The target is a fascin domain-containing protein from Photorhabdus, possibly just one domain of it.

Target sequence: MGLPNITIALQADNNLYLSRVDLAGVQYIEAVKSAIDIYSRYKLIQLGTNKIALLADNGLYLSRITRTGGDYIEAAKSSIDVYSTFTVEDVM

Starting nanobody (VHH): QVQLVESGGGLVQAGGSLRLSCAASGSISNILQMGWYRQAPGKQRELVAAIIKGGNTVYADSVKGRFTISRDNAKNTVYLQMNSLKPGDTAVYYCNLLKNDRGDLPDYWGQGTQVTVSS

Predicted complex (target, then binder):
Amino acid sequence: MGLPNITIALQADNNLYLSRVDLAGVQYIEAVKSAIDIYSRYKLIQLGTNKIALLADNGLYLSRITRTGGDYIEAAKSSIDVYSTFTVEDVM
Amino acid sequence: QVQLVESGGGLVQAGGSLRLSCAASGSISNILQMGWYRQAPGKQRELVAAIIKGGNTVYADSVKGRFTISRDNAKNTVYLQMNSLKPGDTAVYYCNLLKNDRGDLPDYWGQGTQVTVSS
């Protein structure tokens, strides 16, 4: 699957956009924005057939980070690693 | 509408302890962060400690090991235990609450409580 290198927004099922939110310096991704702004835009980076990374407005990649209470998605990595690599699946 | 009421500030000698409290009331659902910031004269307001998602805590480097933040969820109250106080901790301490209000992220601030640490 070839995806273009474009800037995207991601609308969740609650009709709110995923956005970077700064909580005491921790850069969480939350489904909280009613309109697209700079915090809810991500550069889509193709890494392979079905692998992507998402670059946030702060210049950091979205990544899975484990903290108390579970796993979170944060705009936290300056380079792409296994935790900042997402698989795109065509689910029909 | 959220109201934040701080208490517990005062004058203390270096090496001493204080415990700050901040009680939140009003429309306090969907809290993302509660915490403490401080501002000394002529300086920018800086983070001291916060409780964020999942109960995770964040501390400024200058207070790690000396200050402890905790929260009583039933009372919507956050506490800051300040031990081994130094003159450099002298500041107005502000309680802060950030919540998610359906695509708006209002943050609320208390009026501040003075902490003065004498040598």

The site spans strands bearing target Val21, Leu23, Val26, Tyr28, Glu30, Val32, Arg67 and Tyr72, and loops bearing Ala24 and Thr68. The nanobody meets it mainly through its three CDR loops. Numbering is sequential along each chain, without an antibody scheme.

Every structure and every effect on binding here is a computed judgment, with nothing measured. Each step alters the template, the best design so far. Swapped residues are always the binder's, and the residues they touch are the target's.

Step 1. What do N56K, V58P and L105V do together? Asn56 lies against target Arg67 and Thr68, hydrogen bonding to the latter. Val58 rests on Ala24, and Leu105 on Val21 and Val32.

Result: Predicted affinity falls sharply, and no reliable pose emerges. Lysine may be repelled by Arg67, or proline may distort the binder's strand.

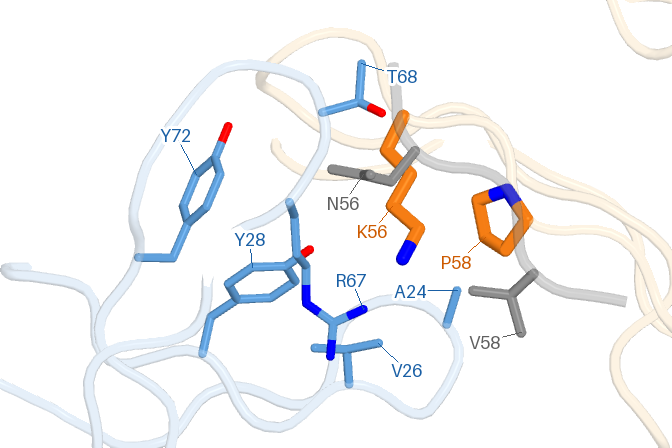
N56K and V58P near target Ala24, Arg67 and Thr68, with old side chains gray, new ones orange and target residues blue. Only one of the repeated predictions is pictured each time, with dashes for its possible hydrogen bonds; the description keeps to bonds found in a majority of the models.

Step 2. How about I52L, G54L and N100D? In CDR2, Ile52 sits against target Leu23, Val26 and Tyr28, while Gly54 grazes Thr68, Gly69 and Tyr72. In CDR3, Asn100 contacts Val32.

Result: The variant is far inferior by the score, with its placement uncertain. The leucines may fit poorly, and aspartate puts charge beside a nonpolar valine.

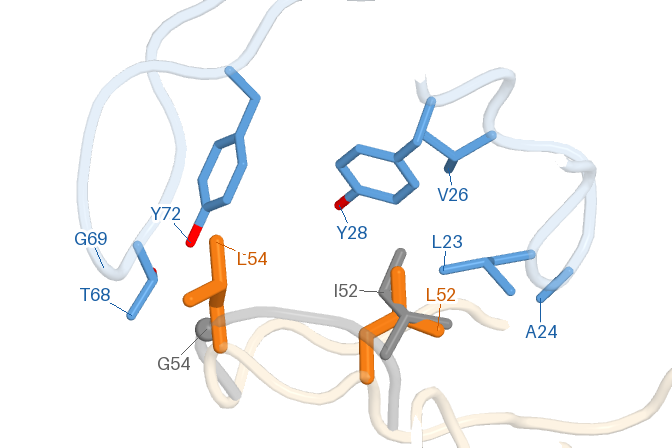
I52L and G54L overlaid on the template's pose, near target Leu23, Tyr28 and Tyr72.

Step 3. What follows from N56M and R102G? Asn56 hydrogen bonds to target Thr68 beside Arg67, and Arg102 has no lasting partner.

Result: Predicted affinity rises, and this becomes the template. Met56 gives up the hydrogen bonds but stays against Arg67, and Gly102 brushes Leu16. Methionine may suit the hydrocarbon stretch of arginine, or glycine may relax CDR3.

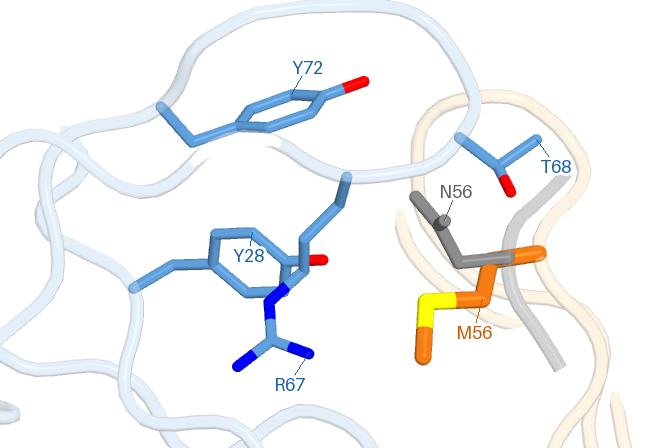
N56M beside target Arg67 and Thr68.

Step 4. What if two glycines become rings, with G54H and G103F? Gly54 skirts target Thr68, Gly69 and Tyr72, and Gly103 now only brushes Leu16 and Val32.

Result: The pair is predicted to weaken binding. His54 settles against Gly69 and Tyr72, while Phe103 just reaches Val32 and Ser34. The contacts do not explain the loss.

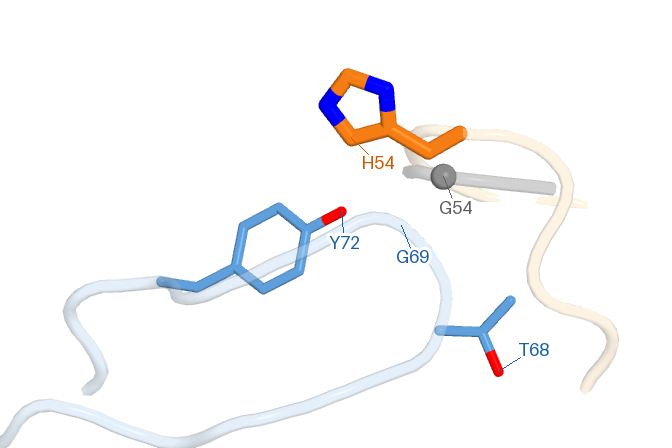
G54H beside target Thr68, Gly69 and Tyr72.

Step 5. Where do I52V, G54D, L98W and G103Q lead? Ile52 covers target Leu23, Val26 and Tyr28. The others make light contact: Gly54 near Tyr72, Leu98 with Asp22 and Leu23, and Gly103 with Leu16 and Val32.

Result: The set is computed to be strongly unfavorable and yields no dependable pose. Tryptophan may be too bulky at 98, though nothing isolates it.

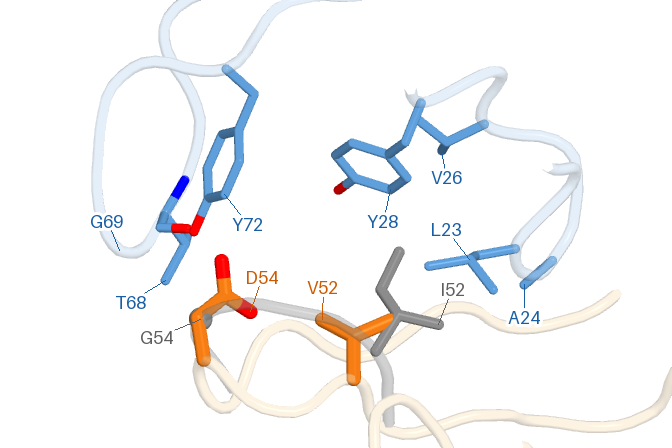
I52V and G54D overlaid on the template's pose, near target Leu23, Val26 and Tyr72.

Step 6. And A50W with G54D and N100D? Ala50 just reaches target Ala24, Gly54 grazes the Thr68 loop and Tyr72, and Asn100 lies on Val32.

Result: Predicted affinity decreases steeply, leaving the complex ill defined. Tryptophan could crowd Ala24, and either aspartate could add to the cost.

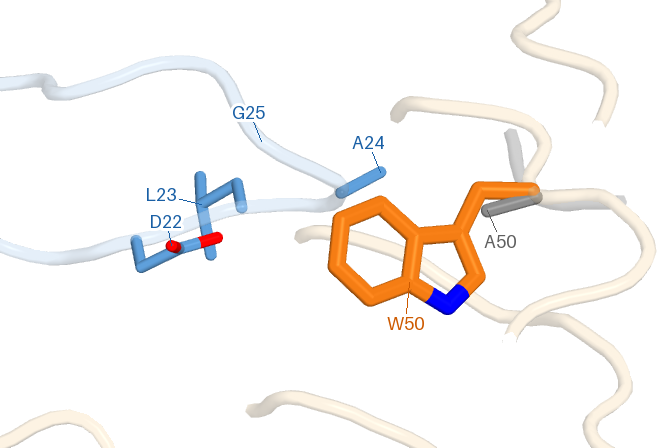
A50W overlaid on the template's pose, near target Leu23 and Ala24.

Step 7. How do Q33F and M56I fare? Gln33 in CDR1 contacts target Leu23 and hydrogen bonds to the Ala24 backbone, while Met56 leans on Arg67.

Result: By the score this is far inferior, and no trustworthy pose appears. A rigid ring or a branched chain may fit less readily than the flexible originals.

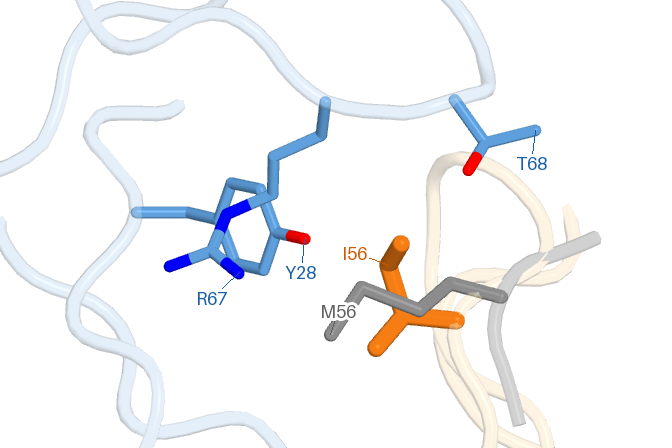
M56I near target Tyr28, Arg67 and Thr68.

Step 8. What comes of I52Y, G54V and G102N? Ile52 rests on target Leu23, Val26 and Tyr28, Gly54 lies close to Gly69 and Tyr72, and Gly102 brushes Leu16.

Result: The swaps are predicted to weaken binding greatly, with no settled pose. Tyrosine and valine may overfill the space around CDR2.

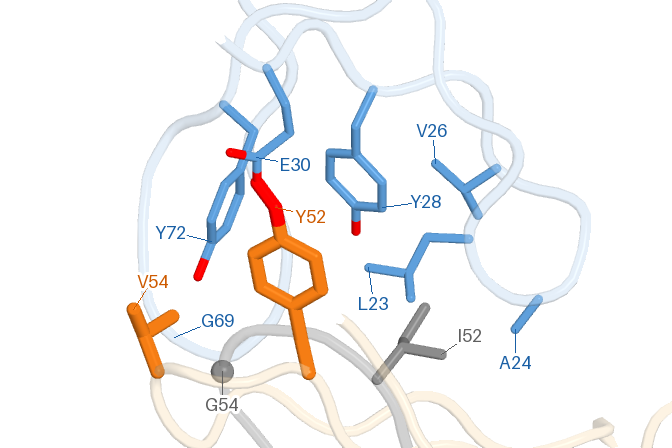
I52Y and G54V near target Leu23, Tyr28 and Tyr72.

Step 9. What about I52P and L105Q? Ile52 meets target Leu23, Val26 and Tyr28, and Leu105 meets Val21.

Result: Predicted affinity falls a long way, and the binder cannot be placed reliably. Both swaps probably sacrifice hydrophobic packing, and proline may also bend CDR2.

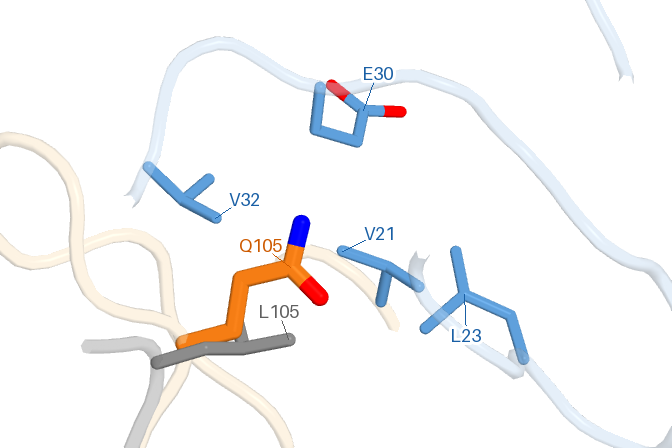
L105Q overlaid on the template's pose, near target Val21 and Val32.

Step 10. What happens with G54D, L98F and D104E? All three original residues touch lightly: Gly54 around target Gly69 and Tyr72, Leu98 at Asp22 and Leu23, and Asp104 at Val32.

Result: The combination is computed to be unfavorable. Asp54 contacts Gly69 and hydrogen bonds to Tyr72, while Phe98 and Glu104 remain marginal. Asp54 can thus be accommodated, but its new bond does not secure an overall gain.

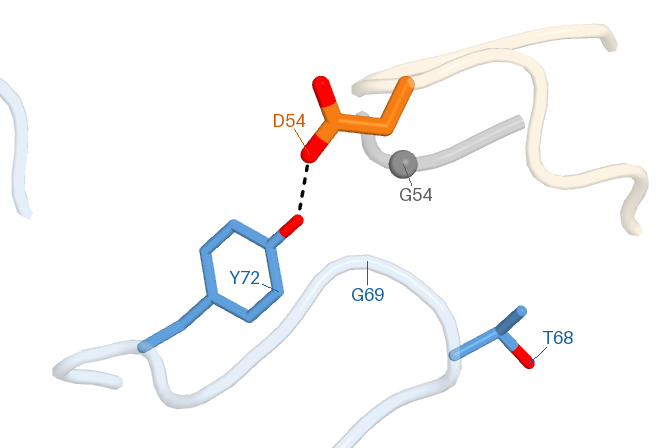
G54D beside target Thr68, Gly69 and Tyr72.

Step 11. How does the interface respond to L32V and K53V? Binder Leu32 contacts target Leu23. Lys53 lies along Leu23, Tyr28, Glu30 and Tyr72, forming a salt bridge with Glu30.

Result: Predicted affinity decreases drastically, and no credible pose remains. Valine cannot form that salt bridge, and both shorter chains probably lose reach.

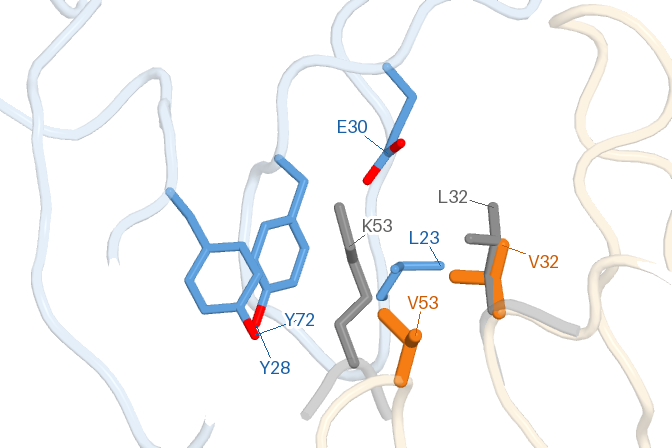
K53V and L32V overlaid on the template's pose, near target Leu23, Tyr28 and Glu30.

Step 12. What do G103R, D104G and P106E bring to CDR3? Gly103 grazes target Leu16 and Val32, Asp104 grazes Val32, and Pro106 has no regular contact.

Result: The trio is predicted to strengthen binding and joins the template. Arg103 lightly meets Leu16 and Ser34, Gly104 lightly meets Leu16 and Val32, and Glu106 stays free. Unchanged Leu105 gains a backbone-to-backbone hydrogen bond with Val32, suggesting that the loop sits better.

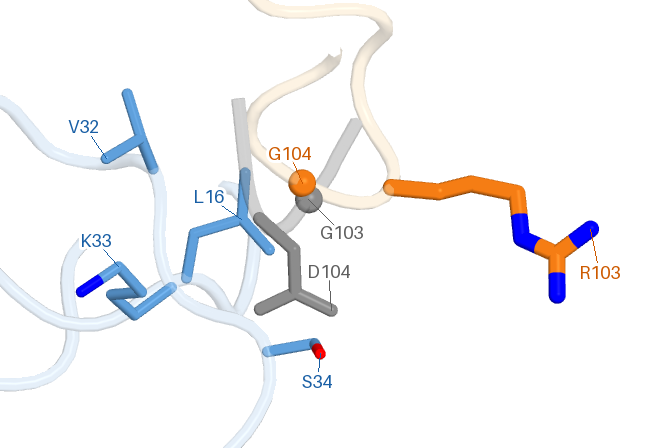
G103R and D104G near target Leu16, Val32 and Ser34.

Step 13. What is the effect of G102E and R103T? Both original residues brush target Leu16, and Arg103 also brushes Ser34.

Result: Predicted affinity is essentially unchanged, so the template stays. The same faint contacts persist, suggesting that these side chains matter little.

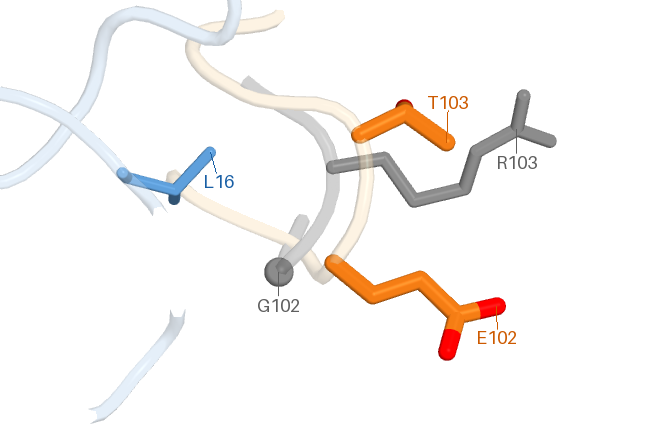
R103T and G102E near target Leu16.

Step 14. What of G54V, L98P, N100D and G102R? Asn100 lies on target Val32 and now hydrogen bonds to the Ala31 backbone. Gly54 grazes the Tyr72 region, Leu98 the stretch from Val21 to Leu23, and Gly102 grazes Leu16.

Result: This design is far inferior by the score and lacks a convincing pose. Proline may disrupt the base of CDR3. N100D again accompanies a large loss, but always alongside a swap at 54, so blame is uncertain.

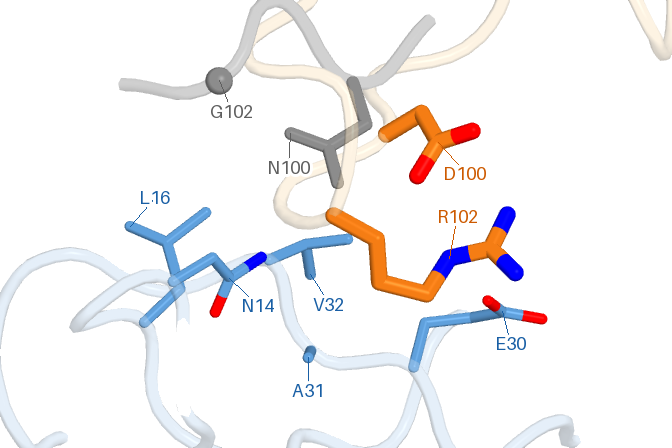
G102R and N100D overlaid on the template's pose, near target Leu16, Ala31 and Val32.

Step 15. How do Q33L, K53R, D101S and G102L play out? Gln33 contacts target Leu23 and bonds to the Ala24 backbone. Lys53 pairs with Glu30 amid Leu23, Tyr28 and Tyr72. Asp101 has no stable partner, and Gly102 brushes Leu16.

Result: Predicted affinity increases, and all four enter the template. Leu33 loses the hydrogen bond but stays on Leu23. Arg53 keeps the salt bridge and its contacts with Leu23 and both tyrosines, while Ser101 and Leu102 skim Leu16. Leucine may suit the nonpolar patch, and arginine the aromatic rings, though neither is tested alone.

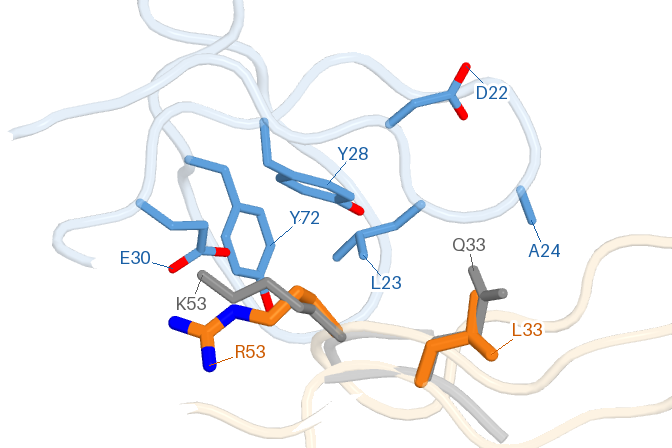
K53R and Q33L near target Leu23, Ala24, Tyr28 and Glu30.

Step 16. What do L98I and N100Y change? Leu98 only skims target Val21 and Leu23, while Asn100 contacts Val32 and bonds to the Ala31 backbone.

Result: The pair is computed to be favorable and is carried forward. Ile98 packs against Leu23, and Tyr100 lies on Val32 without the hydrogen bond. Binder Met56 also gains contact with Thr68, Leu105 reaches target Lys33, and the Arg103 backbone bonds to Ser34. Closer hydrophobic packing may seat the whole binder better.

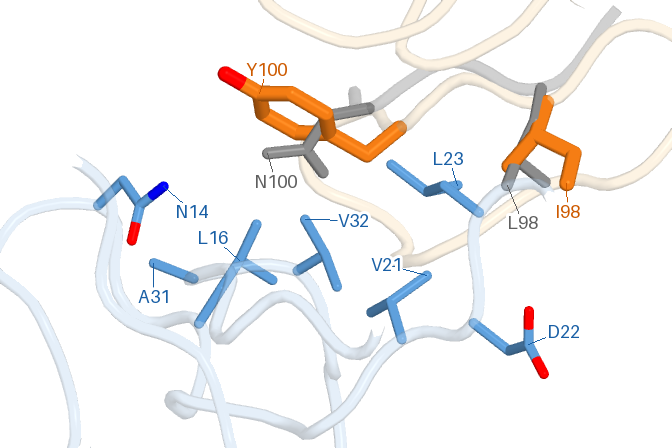
N100Y and L98I near target Val21, Leu23 and Val32.

Step 17. What follows from L33Q, I52V and G54K? Leu33 rests on target Leu23 and Ala24, Ile52 on Leu23, Val26 and Tyr28, and the Gly54 backbone now bonds to Tyr72.

Result: Predicted affinity falls, so the template stands. Gln33 regains its bond to Ala24 and Arg53 packs against Glu30, but Val52 no longer reaches Val26 and Lys54 lacks the Tyr72 bond. Those losses plausibly outweigh the gains.

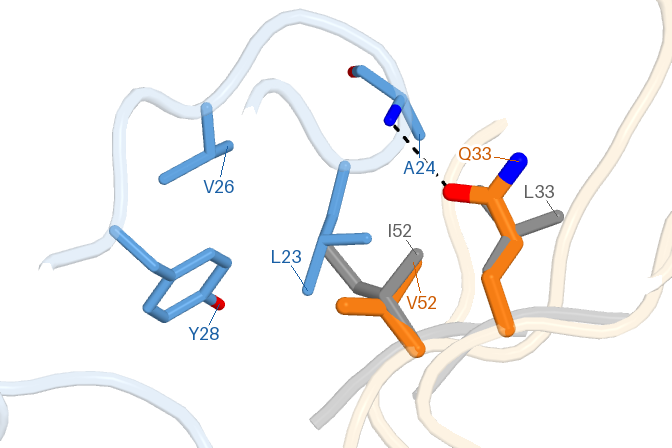
I52V and L33Q near target Leu23, Ala24, Val26 and Tyr28.

The best design comes from step 16 and includes the swaps from steps 3, 12 and 15. It is far superior to the start by the score, with a confidently modelled interface.

Final sequence: QVQLVESGGGLVQAGGSLRLSCAASGSISNILLMGWYRQAPGKQRELVAAIIRGGMTVYADSVKGRFTISRDNAKNTVYLQMNSLKPGDTAVYYCNLIKYSLRGLEDYWGQGTQVTVSS

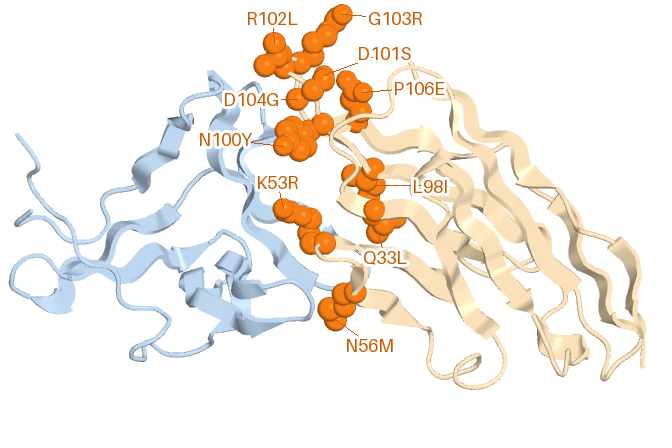
The whole final complex, with the target pale blue, the binder pale orange and side chains that differ from the start as orange spheres.

What does this target want? The predictions favor aliphatic side chains around target Leu23 and Ala24, supplied by binder Leu32, Leu33, Leu47, Ile52, Val58 and Ile98. They favor a long, positive residue at 53 to pair with Glu30, glycine at 54 beside Tyr72, and flexible methionine at 56 against Arg67 and Thr68. In CDR3, Tyr100 and Leu105 cover target Val32, with backbone hydrogen bonds from binder 105 to Val32 and from 103 to Ser34. The side chains at 102 and 103 appear more forgiving.

The predictions argue against replacing Ile52, Gly54 or Leu105, shortening residue 53, placing aspartate at 100, adding aromatic bulk at 33, 50 or 98, and introducing proline at 52, 58 or 98. Because every swap comes with others, these are patterns across combinations, and no single residue's contribution is established.